# Reading a Binder Interface on 2'-Deoxynucleoside 5'-Phosphate N-Hydrolase 1

## The surface the binder covers

The target is 2'-deoxynucleoside 5'-phosphate N-hydrolase 1, an enzyme that cleaves the bond between base and sugar in deoxynucleoside monophosphates. The surface in question is built mostly from loops. One runs from Ile11 to Asp16 and is rich in glycine. It leads into a short helical stretch with Leu17, Glu18, Ser19 and Arg21. Beside these lie Pro42 and Trp46 on a second loop, Phe99 on a third, and Arg118 on a fourth. The surface therefore offers greasy and aromatic patches, exposed backbone, and charges of both signs.

Target sequence: MAAKVYLAVPIIGGRDLESAREIAQVIECLGHQVISSWVLAPDPGWSLSAKDVYIRDTEAIKRCDILMAEVSVPSHGVGMEIMLAHVLNKRIFCLHRPFTNISRLILGMPGVEIVEYRSSTDLKEKLRHLL

The binder is a minibinder of 83 residues. Its helices 2 and 3 supply nearly all the contacts, with His24 in the loop just before helix 2.

Starting design: MEREIAEVQREIEELVPILVRSEHIHIRMNAQAALRRARKEQALARRPGISEKDQEDLLNAMRRHLKYARVLLELEMKRRAAQ

In the starting model, the binder's His24, His26 and Leu75 lie against the target's Trp46, Met29 meets Ile12, and Leu44 meets Phe99. Binder residues Asp54 and Asp57 pair with the target's Arg118, while Arg64 and Lys67 pair with Asp16 and Glu18.

Both the structures and the changes in binding described here come from a prediction model, and nothing has been measured in a laboratory. Each mutant is built from the best design so far and compared with it.

## The glycine loop, Arg118 and the target's helix

What happens when Asn30, in helix 2 of the binder, becomes the longer glutamine, mutation N30Q?

Result: the mutant is expected to be a weaker binder, so the starting design stays the best so far. Asn30 hydrogen-bonds through its side chain to the backbone of the target's Gly13. For Gln30 the model gives no placement that can be trusted, so the new contacts cannot be read. Both side chains carry an amide, so the extra length is a possible reason, but only an inference.

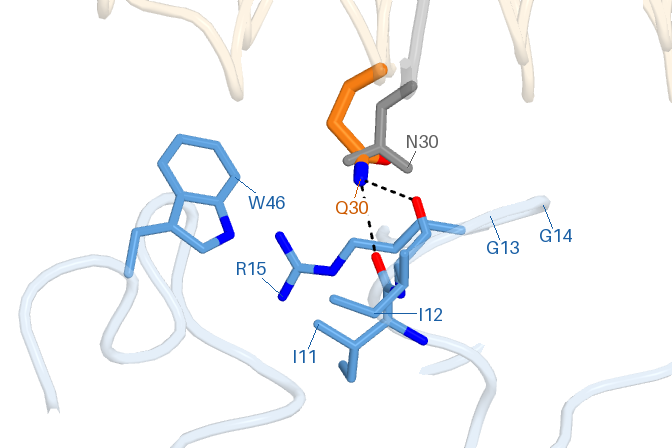
Close-up of N30Q, with the old side chain in gray, the new one in orange and target residues including Gly13, Gly14 and Arg15 in blue. The close-ups each come from a single predicted structure, whose polar contacts are dashed; the text goes by what most predictions agree on, which may be fewer bonds.

What if Asp57, in helix 3, trades its negative charge for an aromatic ring, mutation D57Y?

Result: a stronger binder is expected, and D57Y is carried forward. Asp57 touches the target's Arg118 and forms a salt bridge with it. Tyr57 gives up that charge pair but lies against Arg97, Pro98, Phe99 and Arg118. The likely reason is that the larger aromatic side chain covers more of this mixed patch than the small acid does.

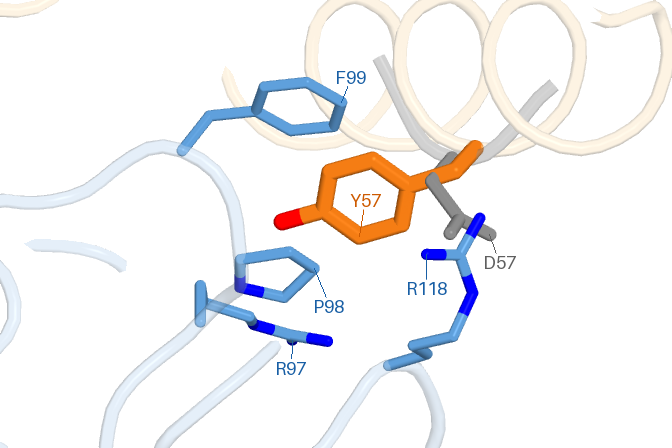
Close-up of D57Y with the target's Arg97, Pro98, Phe99 and Arg118.

What do two mutations in helix 3 do together, H65R and K67Y?

Result: this double mutant, too, is expected to be a stronger binder, and both mutations are kept. His65 has only a marginal contact with the target's Asp16, whereas Arg65 forms a salt bridge with it. Lys67 touches Glu18 and pairs with its charge; Tyr67 still touches Glu18 and now hydrogen-bonds to the target's Arg21. A positive charge facing Asp16 is a plausible source of gain, but the two mutations arrive together and their shares cannot be separated.

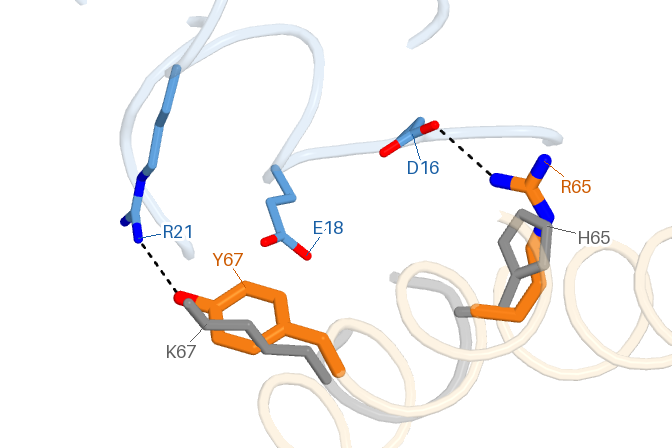
Close-up of H65R and K67Y with the target's Asp16, Glu18 and Arg21.

## Trp46, Phe99 and the loop at Ile12

How does the design respond when Leu75, far along helix 3, is cut back to alanine, mutation L75A?

Result: the mutant is expected to be a much weaker binder and is set aside. Leu75 rests on the target's Pro42 and Trp46, while Ala75 has no lasting contact with the target. Other contacts shift as well. The binder's His26 leaves Ile12, Ala33 leaves Gly13, and Arg37 loses its hydrogen bond to the backbone of Gly14, although Arg64 gains a salt bridge with Glu22. Alanine is probably too small to cover this greasy patch.

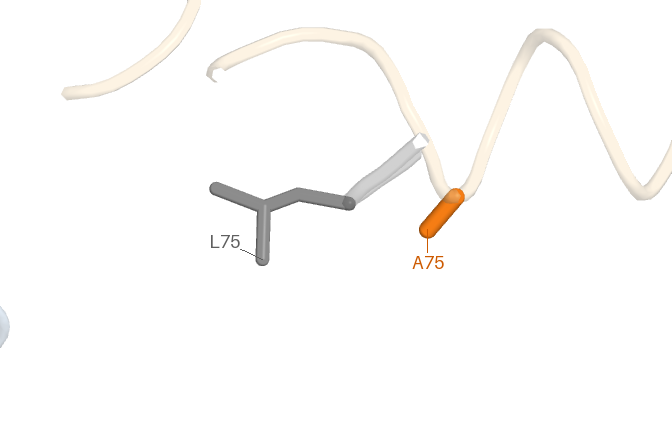
Close-up of L75A, with the old binder laid onto the new pose and no target residue close enough to be drawn.

Can Leu44, in helix 2, be shortened to valine, mutation L44V?

Result: much weaker binding is expected, and leucine stays. Both Leu44 and Val44 touch the target's Phe99, so the direct contact survives in name. What disappears is a neighbor's contact: the binder's Leu58 no longer meets Phe99. Valine is smaller than leucine and may fill the space beside the ring less well.

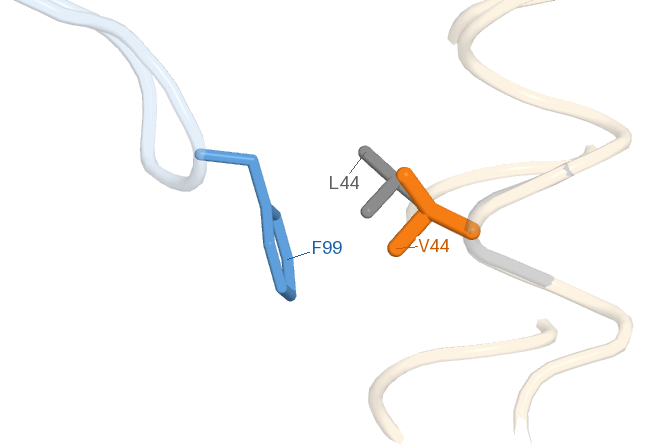
Close-up of L44V with the target's Phe99.

What does a proline do at Met29, in helix 2, mutation M29P?

Result: a weaker binder is expected, and the best design so far is unchanged. Met29 lies against the target's Ile12, and Pro29 keeps no steady contact. Nearby, His26 also loses Ile12, and Asn30 loses its hydrogen bond to the backbone of Arg15. Proline tends to disturb a helix, which may explain the neighbors' losses, but the missing methionine side chain could matter just as much.

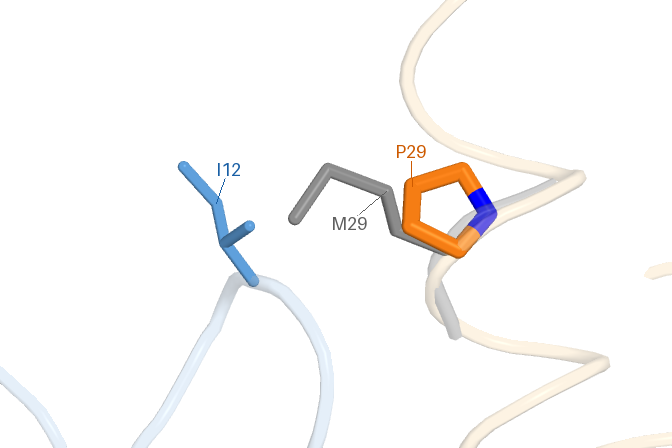
Close-up of M29P with the target's Ile12.

Does it matter if Ala33, one helical turn further along helix 2, loses its methyl group, mutation A33G?

Result: the mutant is expected to bind about as well as before, and alanine is retained. Ala33 touches the target's Gly13, and Gly33 only grazes it. Meanwhile the binder's Asn30 picks up a contact with Ile12. The methyl group is small, so little may hang on it, and the new contact may make up for what is lost.

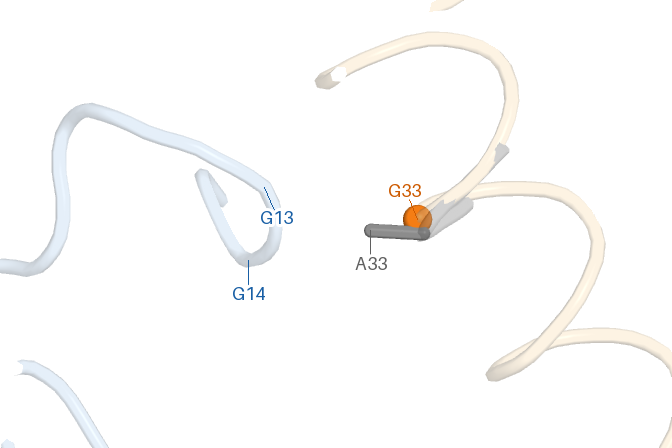
Close-up of A33G with the target's Gly13 and Gly14.

## The charged edge at Asp16

Is one positive side chain as good as another at position 65 in helix 3, mutation R65K?

Result: no, since the mutant is expected to be a much weaker binder, and Arg65 remains. Arginine and lysine both form a salt bridge with the target's Asp16. The one recorded loss is elsewhere, where Asn30 gives up its hydrogen bond to the backbone of Arg15. These contacts do not account for so large a drop. They suggest only that a positive charge is not enough by itself here.

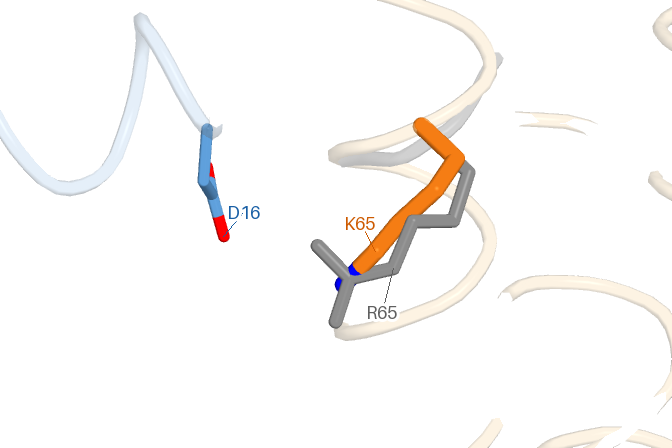
Close-up of R65K with the target's Asp16.

What if the neighboring Arg64 becomes an uncharged aromatic residue, mutation R64Y?

Result: binding is expected to be much weaker, so Arg64 stays. It forms a salt bridge with the target's Asp16, touches Glu18 and hydrogen-bonds to Ser19, all while sitting near the like charge of Arg97. Tyr64 has no reliable modelled position, so its contacts cannot be compared. The loss of positive charge beside acidic residues is a reasonable explanation.

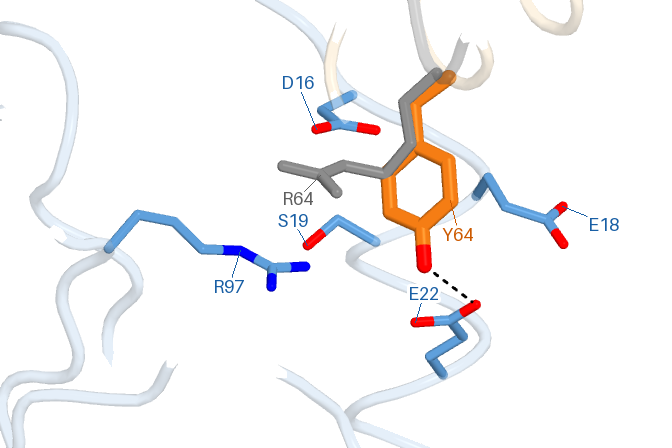
Close-up of R64Y with target residues including Asp16, Glu18, Ser19 and Arg97.

## Phe99 and Trp46 again

Can the flexible side chain of methionine stand in for Leu44 in helix 2, mutation L44M?

Result: about equal binding is expected, which leaves the best design so far in place. Leu44 and Met44 both lie against the target's Phe99, and no other contact changes. Methionine is also greasy and is longer than valine, which may be why it serves here.

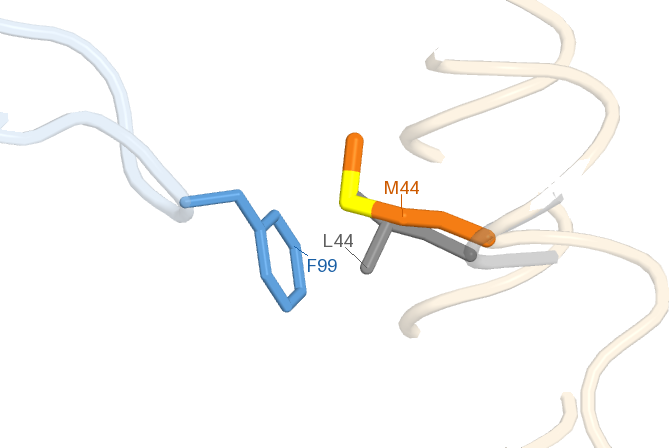
Close-up of L44M with the target's Phe99.

What does an aromatic ring do in place of Leu75 in helix 3, mutation L75Y?

Result: the mutant is expected to be a much weaker binder, and Leu75 is kept. Leucine covers the target's Pro42 and Trp46. The model cannot settle on a position for Tyr75, so there is no dependable new contact to discuss. Tyrosine is bulkier and carries a polar hydroxyl, either of which may suit this spot poorly.

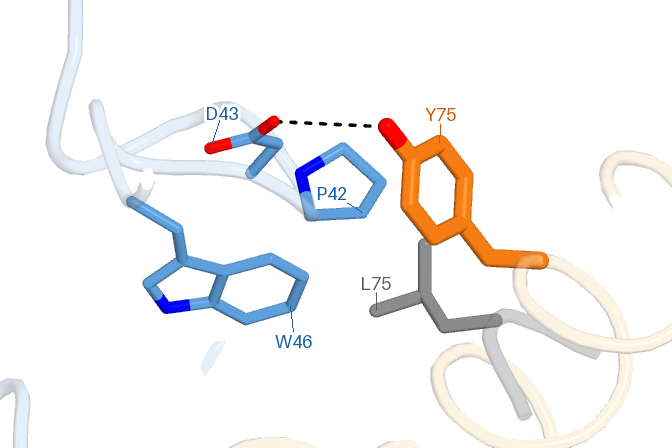
Close-up of L75Y with the target's Pro42, Asp43 and Trp46.

And what if the same position receives a proline, mutation L75P?

Result: much weaker binding is expected here as well, and the mutation is dropped. The contacts of Leu75 with the target's Pro42 and Trp46 vanish, with nothing steady from Pro75 to replace them. His24 also leaves Trp46, His26 leaves Ile12, and Arg37 loses its hydrogen bond to the backbone of Gly14. Proline covers less greasy surface than leucine and can upset a helix; the two effects cannot be told apart.

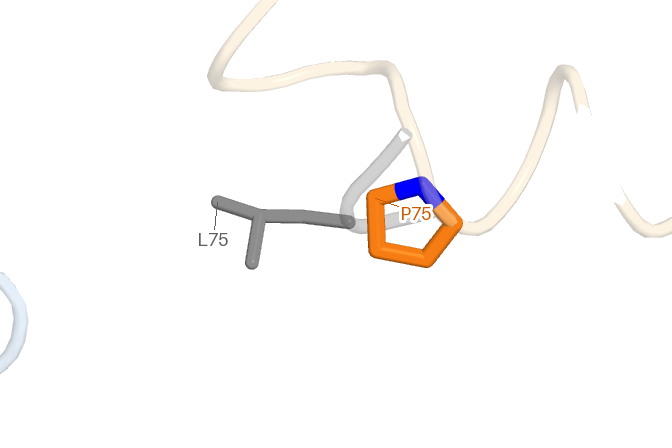
Close-up of L75P, with the old binder laid onto the new pose and no target residue close enough to be drawn.

## The arginine patch and the charged edge

Does a still larger aromatic residue suit position 57 in helix 3, mutation Y57W?

Result: the mutant is expected to be a weaker binder, so Tyr57 holds its place. Both side chains touch the target's Arg97, Pro98, Phe99 and Arg118, and Trp57 even adds a hydrogen bond to the backbone of Arg118. The listed contacts therefore do not explain the decline. Tryptophan's extra bulk may fit less comfortably, but that is a guess.

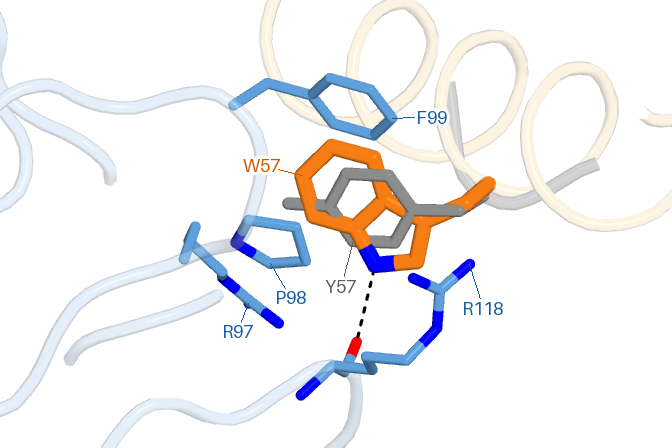
Close-up of Y57W with the target's Arg97, Pro98, Phe99 and Arg118.

Can a polar but neutral side chain replace Arg64 in helix 3, mutation R64Q?

Result: a much weaker binder is expected, and arginine remains. Gln64 keeps the hydrogen bond to the target's Ser19. It loses the salt bridge with Asp16 and the contact with Glu18, and it also removes the like charge near Arg97. Keeping one polar contact evidently does not make up for the rest in the model, and the missing positive charge is the likeliest reason.

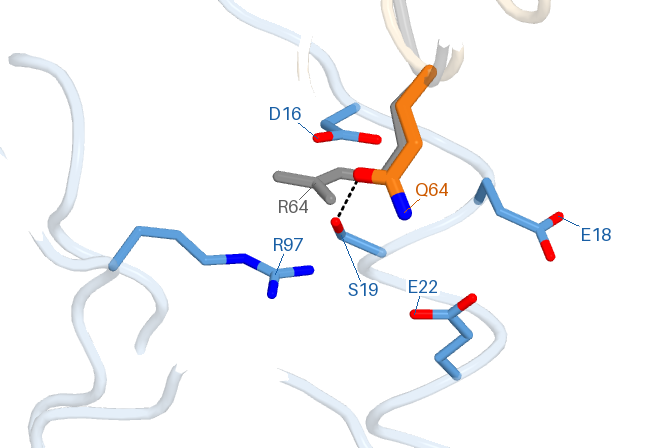
Close-up of R64Q with target residues including Asp16, Glu18, Ser19 and Arg97.

What changes when Lys53, near the start of helix 3, loses its charge, mutation K53Q?

Result: hardly anything, as the mutant is expected to bind about equally well, and Lys53 stays. Lysine touches the target's Arg118 and hydrogen-bonds to it through its own backbone, yet it also places two positive charges close together. Gln53 has only a slight contact with Arg118. Relief from the repulsion may balance the lost contact.

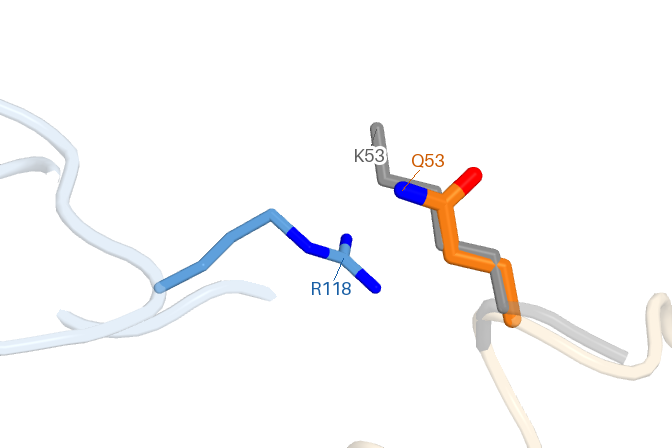
Close-up of K53Q with the target's Arg118.

## From Trp46 to Leu17

What if His26, near the start of helix 2, gives up its ring for an amide, mutation H26Q?

Result: the mutant is expected to be a much weaker binder, and histidine is kept. His26 touches both Ile12 and Trp46 of the target; Gln26 holds on to Trp46 but not Ile12. Losing the aromatic ring between these two residues is a plausible cause.

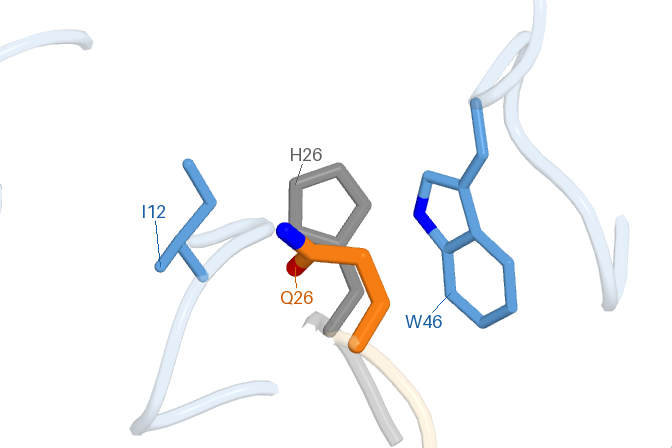
Close-up of H26Q with the target's Ile12 and Trp46.

Can the next residue, Ile27, become smaller and more polar, mutation I27T?

Result: here too, much weaker binding is expected, and Ile27 stays. Isoleucine rests on the target's Trp46, and Thr27 has no steady contact. His24 also leaves Trp46, His26 leaves Ile12, and Arg37 loses its bond to the backbone of Gly14. There are gains: Asn30 touches Arg15, Arg64 pairs with Glu22, and Tyr68 hydrogen-bonds to the backbone of Arg15. They do not offset the damage in the prediction, perhaps because threonine is a poorer greasy partner for Trp46.

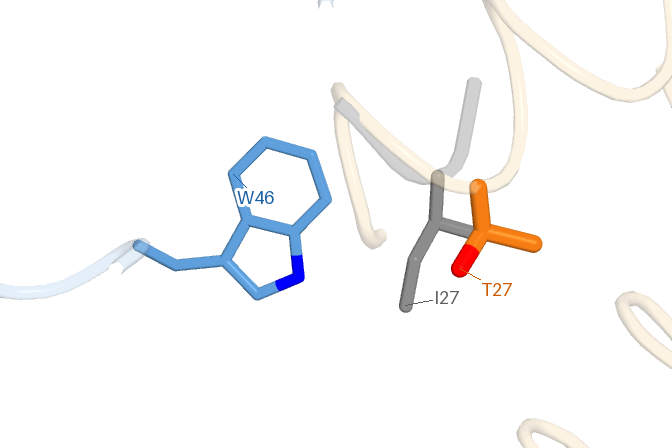
Close-up of I27T with the target's Trp46.

What happens when Tyr68, in helix 3, is replaced by a smaller, wholly greasy side chain, mutation Y68L?

Result: the mutant is expected to be a much stronger binder, and Y68L joins the best design so far. Tyr68 touches the target's Arg15 and Leu17, whereas Leu68 touches only Arg15. The gains lie with its neighbors: Arg64 now meets Arg97, Tyr67 meets Leu17, and Leu75 meets Asp43, while Ala33 loses Gly13. A smaller side chain may give the surrounding residues room to settle.

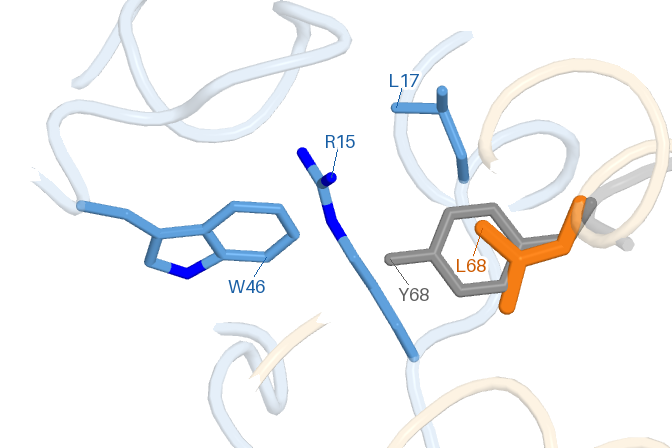
Close-up of Y68L with the target's Arg15, Leu17 and Trp46.

What do two charged residues do side by side in helix 3, mutations Y67K and L68D together?

Result: a weaker binder is expected, and neither mutation is kept. Lys67 touches the target's Glu18 and forms a salt bridge with it, but the contact with Leu17 and the hydrogen bond to Arg21 are gone. Asp68 swaps leucine's contact with Arg15 for a hydrogen bond to the backbone of Leu17 and a place beside Asp16. Elsewhere, Tyr57 loses Arg97, and Arg64 loses its packing against Asp16 and Arg97. Repulsion between Asp68 and Asp16 may contribute, but the pair cannot be untangled.

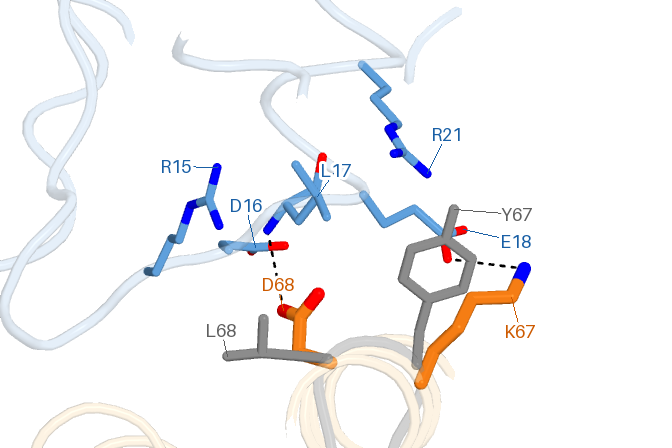
Close-up of Y67K and L68D with target residues including Arg15, Asp16, Leu17, Glu18 and Arg21.

## The whole interface

The overall best design carries D57Y, H65R, K67Y and Y68L, and it is expected to be a much stronger binder than the starting design.

Final design: MEREIAEVQREIEELVPILVRSEHIHIRMNAQAALRRARKEQALARRPGISEKDQEYLLNAMRRRLYLARVLLELEMKRRAAQ

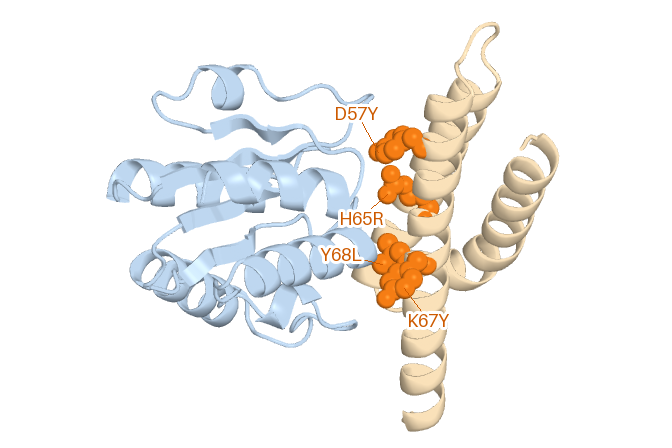
The whole final complex, with the target in pale blue, the binder in pale orange and the side chains that differ from the start as orange spheres.

## What this target wants from a binder

Around the target's Trp46, the predictions favor greasy and aromatic cover. Leucine is preferred at binder position 75, where alanine, proline and tyrosine all look much weaker. Isoleucine at 27 and histidine at 26 are likewise favored over the more polar threonine and glutamine.

Beside the target's Phe99, position 44 wants a greasy side chain of sufficient length: leucine and methionine look equal, valine much poorer. Position 57 favors tyrosine, with aspartate and tryptophan both predicted to be weaker.

Along the glycine loop, asparagine at 30 is favored over glutamine. Proline at 29 is best avoided, though whether the helix or the lost methionine matters more is open. Position 33 tolerates alanine or glycine, and position 53 tolerates lysine or glutamine.

Facing the target's Asp16, the predictions favor arginine at both 64 and 65. Neither glutamine nor tyrosine replaces it at 64, and lysine does not at 65, even with its salt bridge intact. The benefit of moving from histidine to arginine at 65 remains tied to K67Y.

Near the target's Arg15 and Leu17, leucine at 68 is clearly favored over tyrosine. Tyrosine at 67 looks like a good companion, although its own share was never isolated. Putting lysine at 67 and aspartate at 68 together is predicted to cost binding, and an acid so close to Asp16 is a sensible thing to avoid.